# Shaping a minibinder for NADH-quinone oxidoreductase subunit E

A phenylalanine sits at the end of a glutamate-rich helix on the target, bacterial NADH-quinone oxidoreductase subunit E. Beside it lie charged loops and a nonpolar stretch of strand. The structures and binding outcomes described here all come from computation, and none has been measured.

Target sequence: MLPRELEQEIAEMVRETDHVEEKIIDVIYLLQRHFGYFSDEAMGHAARLTGKTLVELEELATFYDFIYREPLGRFVIHVCDGVTCWMHHENGLFDYLCRKLGVEVGETTADGLFTVLPTACLGNCHNAPAMLVNGEHYGRLTPEKVDRILDNLRENADTIPLCLCR

Starting binder, 87 residues: NESERIKERMMIIFKRLIKLFSKSRYFRYKIKKHKRRFKKFAKKNDDPKDLRRMIKVLIKHLEKMKKHMSKKMRRRLDRLIKKLKKI

The binder's second helix rests Y26 and Y29 on the strand around target P118 and offers basic side chains to target D40, D65 and E70. Its third helix follows the target helix from V55 to F63. Each trial makes its swaps in the binder, starting from the best design so far.

## The charged loops and the acidic helix

Would K to R at position 40, with M to L at position 54, be a gain or a loss for binding? A predicted gain. On the second helix, R40 keeps the lysine's salt bridge to target D40, adds one to E70 and hydrogen-bonds to the backbone of target R69, as arginine's broad, donor-rich tip allows. On the third, L54 touches target V55 as well as E58. Either swap could be responsible, and both carry forward.

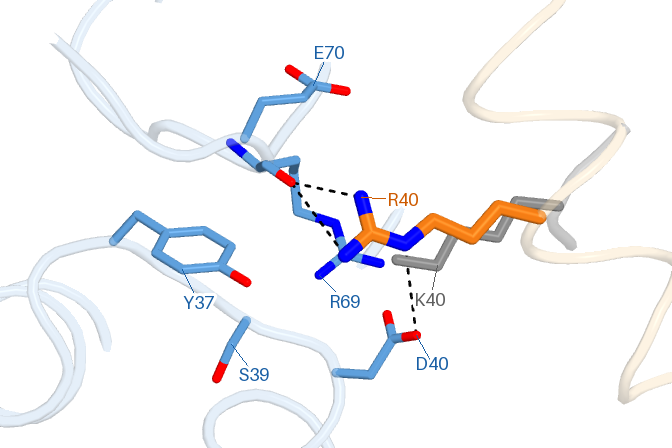
K to R at position 40 near target D40, R69 and E70, with the old side chain gray, the new one orange and target residues blue. Here and below, any dashes link polar atoms that lie close in one sampled model; the description keeps to bonds found in a majority of the models.

Do R to K at position 28, L to M at position 54 and M to A at position 69 improve binding? No, predicted binding is neither better nor worse. K28 drops a salt bridge to target E104, M54 loses target V55, and loop position 69 has no lasting contact either way. Binder Y26 picks up target T119 and A120, perhaps compensating. The swaps are not kept.

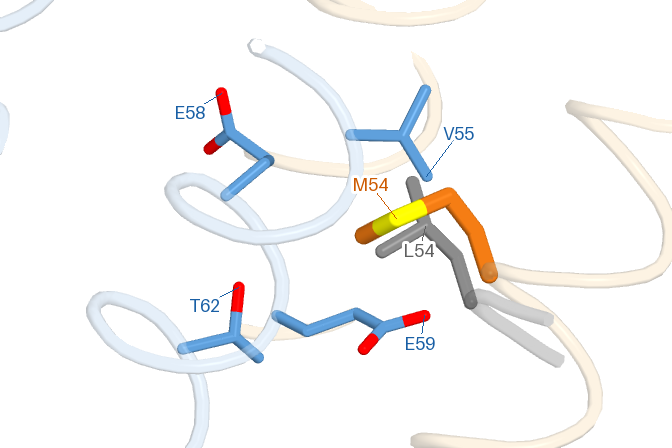
L to M at position 54, beside target V55 and E58.

Would R to N at position 36, K to A at position 44 and R to F at position 53 make binding weaker or stronger? Weaker, the prediction says. The old residues form salt bridges with target E70, D40, and E56 and E59, respectively. The variant cannot be placed reliably, but removing so much positive charge opposite an acidic surface is a plausible cause.

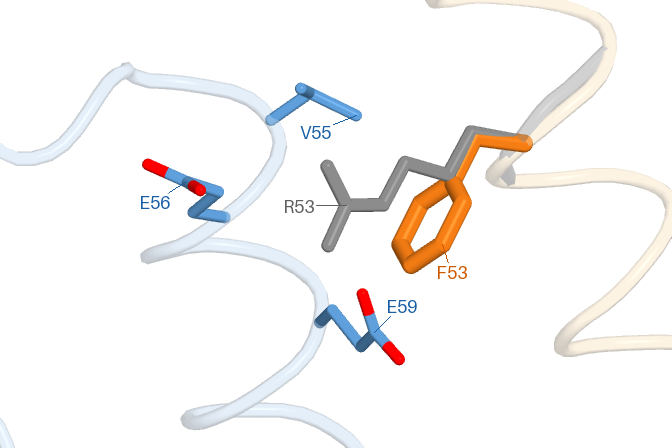
R to F at position 53, laid onto the earlier design's pose near target V55, E56 and E59.

True or false: F to G at position 27, R to A at position 36 and R to K at position 53 would boost affinity? False; predicted affinity stays level. G27 and A36 only graze their predecessors' partners, target W86 and E70, while K53 keeps target V55 without the salt bridges. New contacts from binder F21 and S24 to target W86 may offset this. Neither arginine appears indispensable.

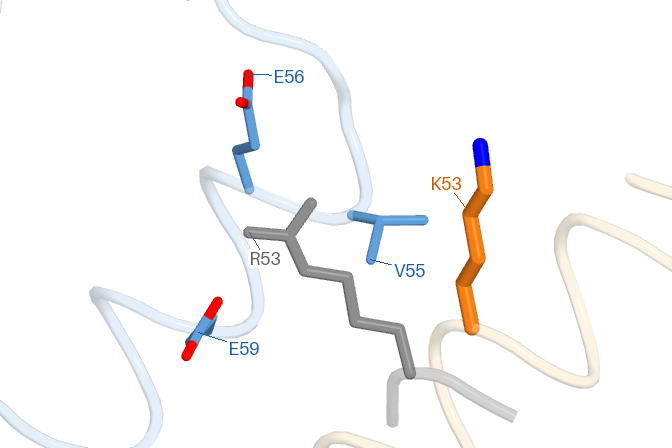
R to K at position 53, facing target V55, E56 and E59.

## The strand and the flanks of the site

Would Y to F at position 29, R to Y at position 36 and D to G at position 50 be a gain or a loss? A computed loss, with the binder's placement left uncertain. Before the swaps, Y29 lies against target V105, G106, L117 and P118, R36 pairs with target E70, and D50 touches target V55. The missing hydroxyl, the lost salt bridge or a helix-loosening glycine could each contribute.

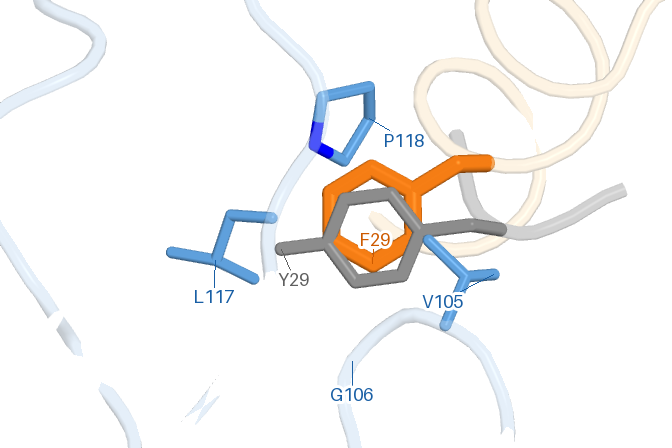
Y to F at position 29, among target V105, G106, L117 and P118.

Is F to G at position 27, with L to D at position 54, an improvement? No, modelled binding is about the same. Position 27 lets go of target W86, and position 54 of target V55 and E58. The binder shifts, and its Y26 finds a hydrogen bond to target D65, which may make up for an aspartate ill suited to the acidic helix.

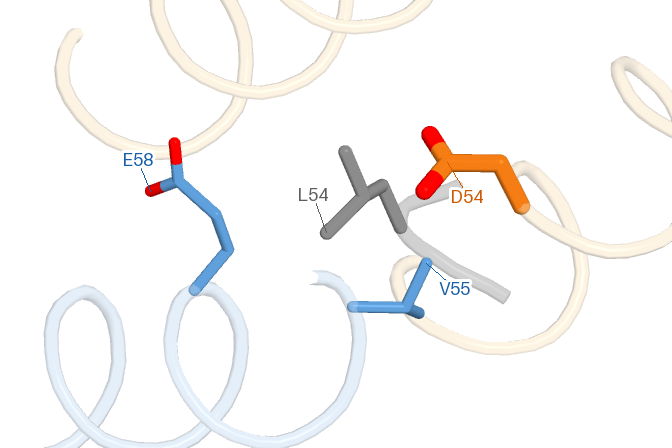
L to D at position 54, near target V55 and E58.

Would Y to E at position 26, R to F at position 40 and L to E at position 54 weaken binding or strengthen it? Weaken it greatly, by prediction. The swaps remove a ring from target P118, an arginine from target D40 and E70, and a leucine from target V55 and E58. No dependable arrangement emerges, though repulsion between the added glutamates and the acidic target is a reasonable guess.

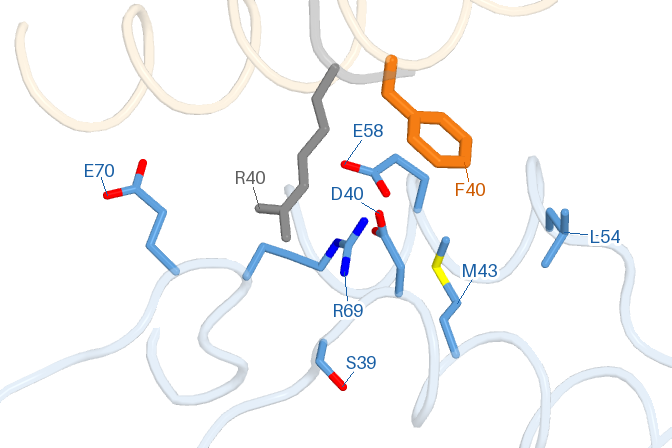
R to F at position 40, near target D40, R69 and E70.

True or false: R to Y at position 36, with H to W at position 68, would raise affinity? False; predicted affinity goes down. Y36 still touches target E70 but cannot pair with its charge, and binder R40 loses its bridge to that glutamate too. On the third helix, W68 keeps target V83 but loses W86. Either swap might account for the drop.

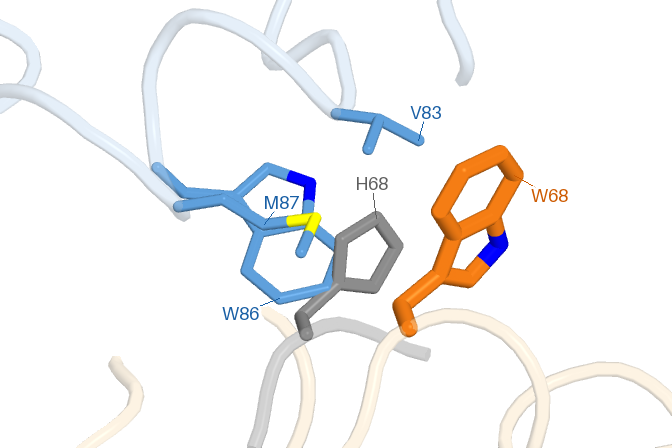
H to W at position 68, beside target V83, W86 and M87.

Is R to F at position 36, with R to L at position 40, a gain or a loss? A predicted loss. Both arginines bridge to target E70, and R40 also to target D40. The new contacts are uncertain, but nonpolar replacements presumably serve these carboxylates poorly.

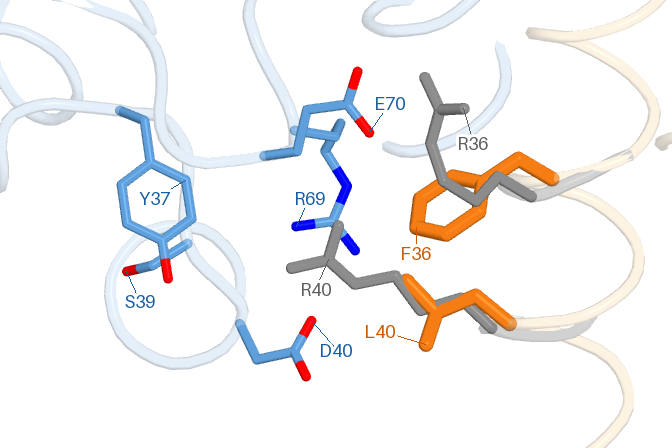
R to L at position 40 and R to F at position 36, near target D40, R69 and E70.

## Along the binder's two contact helices

Do R to P at position 25 and H to K at position 61 improve binding? Yes, the predicted improvement is large. R25's salt bridge to target D95 goes, and P25 only brushes target V105. K61 trades histidine's packing against target T62 for light contact with T62, F63 and D65. Elsewhere, binder F41, R53 and H68 gain packing against target E58, E59 and T84, respectively.

These contacts hardly explain so large a change. Proline may suit the start of the second helix, and lysine the acidic surroundings. Both swaps carry forward.

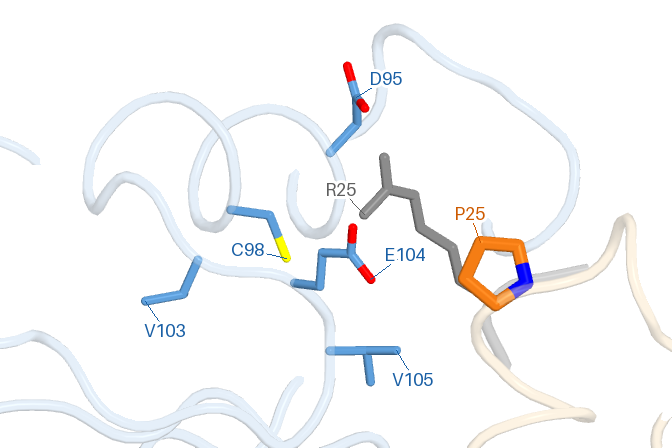
R to P at position 25, near target D95, E104 and V105.

Would F to M at position 41, with D to Q at position 50, bind weaker or stronger than the best design so far? Far weaker, as modelled. F41 covers the target's L54, V55 and E58, and D50 also meets target V55. The variant has no trustworthy placement; flexible methionine may replace the ring poorly, or the third helix may miss an aspartate near its start.

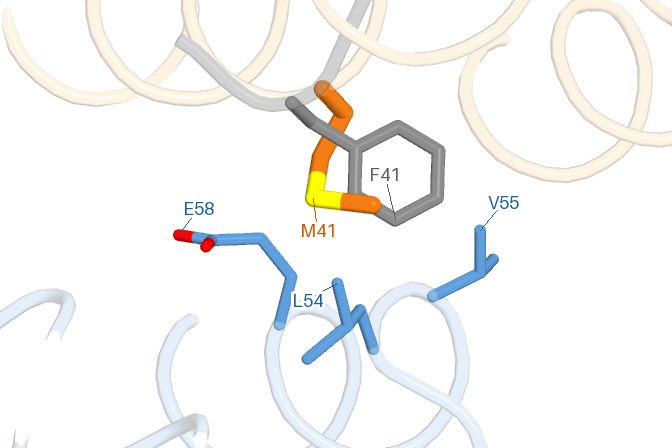
F to M at position 41, against target L54, V55 and E58.

True or false: H to T at position 34, R to N at position 37 and V to T at position 57 would boost affinity? True, predicted affinity goes up. Position 34 skims target T62 before and after. N37 stays against target R69 but gives up hydrogen bonds to the backbone of target A61 and I67, while T57 adds target F63 to E59 and T62.

Binder K33 now bonds to the backbone of target D65 and I67, perhaps using room the arginine leaves, and binder K61 to that of target T62. All three swaps carry forward, their separate effects unknown.

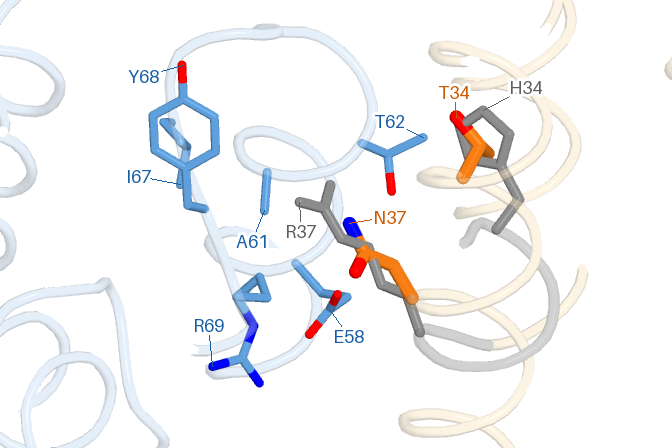
R to N at position 37 and H to T at position 34, near target A61, T62, I67 and R69.

Would S to N at position 24, R to Y at position 28 and T to V at position 57 be a gain or a loss? Neither one, by prediction. N24 gains contact with target W86, and Y28 firms up a faint one with target V105, to no evident benefit. V57 meets target E59, T62 and F63 just as threonine does, suggesting the hydroxyl matters little.

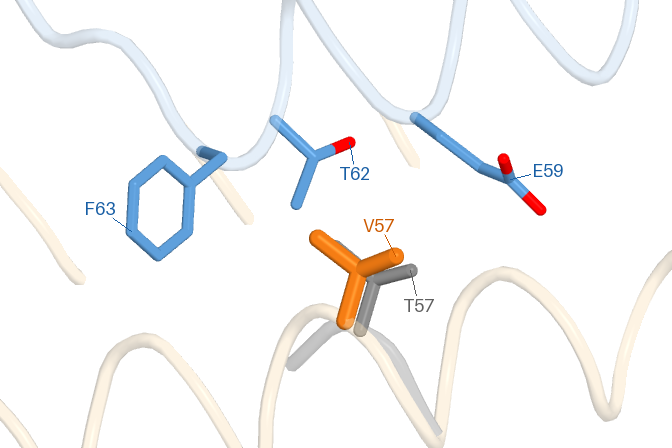
T to V at position 57, beside target E59, T62 and F63.

Do Y to W at position 29, K to E at position 35 and K to M at position 64 represent an improvement? No, computed binding holds level. The larger W29 ring reaches target D65 but leaves G106. Position 35 stays out of contact, and M64 settles against target F63, which the lysine only grazes.

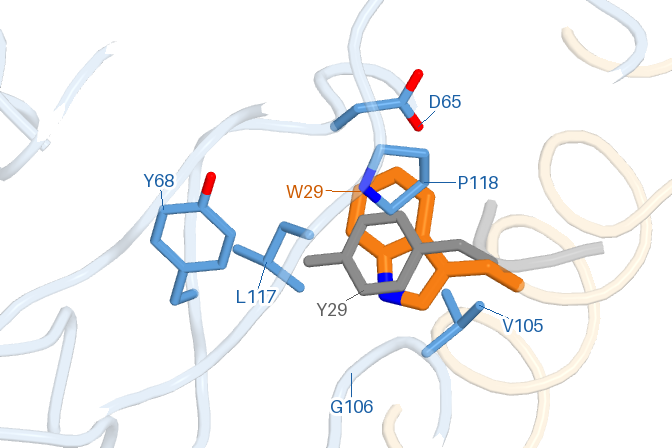
Y to W at position 29, near target D65, V105, L117 and P118.

## From the acidic patch to the strand

Would R to K at position 40, R to K at position 53 and L to S at position 54 leave binding weaker or stronger? Much weaker is the prediction, with no reliable docking. Beforehand, R40 bridges to target E70, R53 to target E56 and E59, and L54 packs against target V55, E58 and E59. Charge is conserved, so shape and packing probably matter. Each position tolerates a swap in another trial, suggesting the costs accumulate.

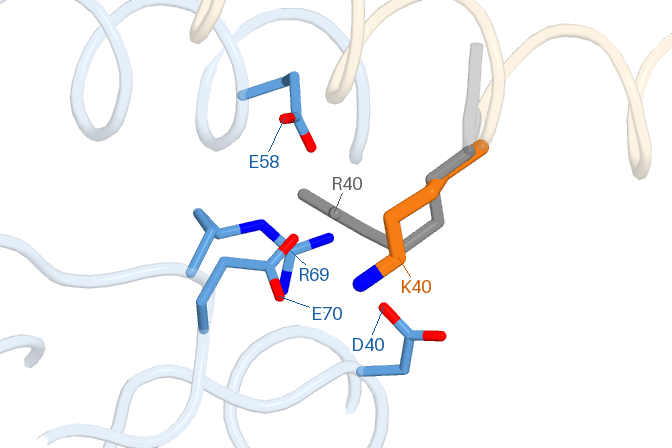
R to K at position 40, near target D40, R69 and E70.

True or false: P to E at position 25, R to S at position 40 and T to A at position 57 would increase affinity? False; it is expected to stay level. E25 touches target F94 as proline does, S40 loses the bridge to target E70, and A57 loses target F63, which binder K60 picks up. Serine also removes a positive charge beside target R69, possibly offsetting the lost bridge.

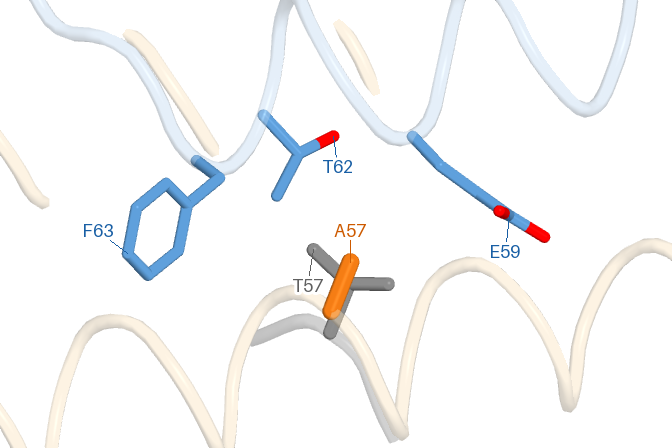
T to A at position 57, facing target E59, T62 and F63.

Would K to F at position 33, with R to A at position 40, be a gain or a loss? A large predicted loss. F33 still lies against target Y68 but cannot donate lysine's hydrogen bonds to the backbone of target D65 and I67. A40 loses target E70. Since a small serine is tolerated at position 40, the swap at 33 is the likelier cause, though it is not tested alone.

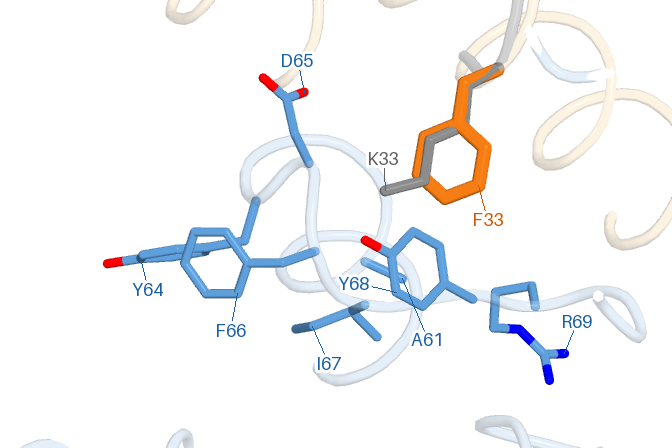
K to F at position 33, beside target D65, I67 and Y68.

Does Y to W at position 29, with D to N at position 78, improve binding? No, predicted binding is about equal. W29 again exchanges target G106 for D65, and position 78, on the fourth helix, has no lasting target contact either way. This patch seems to accept either ring.

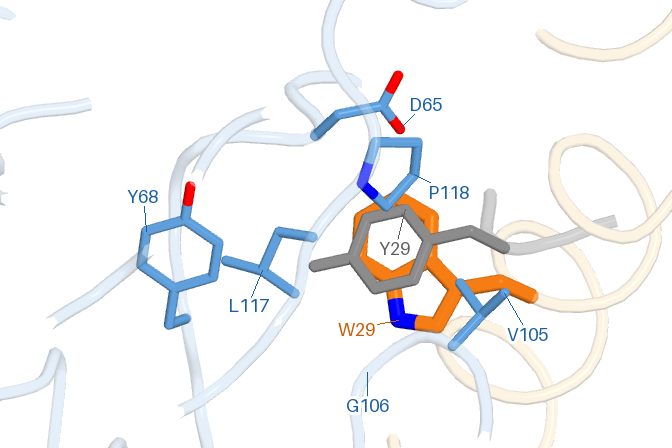
Y to W at position 29, among target D65, G106, L117 and P118.

## The whole interface

The best design overall comes from the trial at positions 34, 37 and 57, and is predicted to bind far better than the start. Its new residues are P25, T34, N37, R40, L54, T57 and K61.

Final sequence: NESERIKERMMIIFKRLIKLFSKSPYFRYKIKKTKRNFKRFAKKNDDPKDLRRLIKTLIKKLEKMKKHMSKKMRRRLDRLIKKLKKI

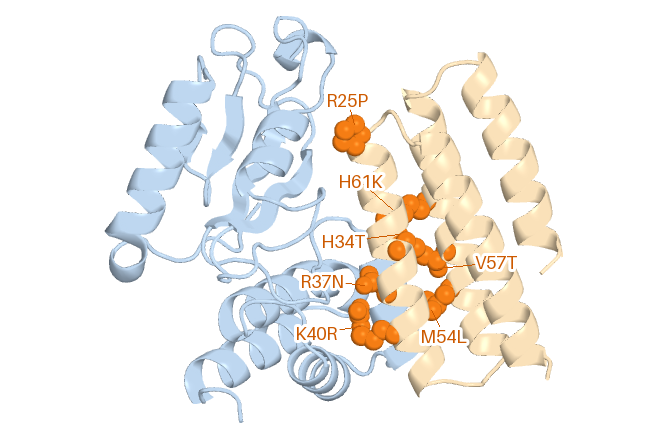
The final complex, with the target pale blue, the binder pale orange and side chains that differ from the start as orange spheres.

What does this target want from a binder? The predictions favor a positively charged face with nonpolar anchors. Lysines at binder positions 33 and 61 donate hydrogen bonds to the target backbone, while binder K30, R36, R40, K44 and R53 meet its carboxylates. For packing, they favor Y26 and a tyrosine or tryptophan at 29 over target P118, F41 and L54 against target V55 and E58, and a small side chain at 57 near target F63. Position 25 accepts proline or glutamate.

The predictions disfavor combinations that strip several basic residues, put aromatic rings at 33, 36 or 40, replace F41 and D50 together, or trim positions 40, 53 and 54 at once. Because every trial combines swaps, these preferences are firmer for the groups than for any single residue.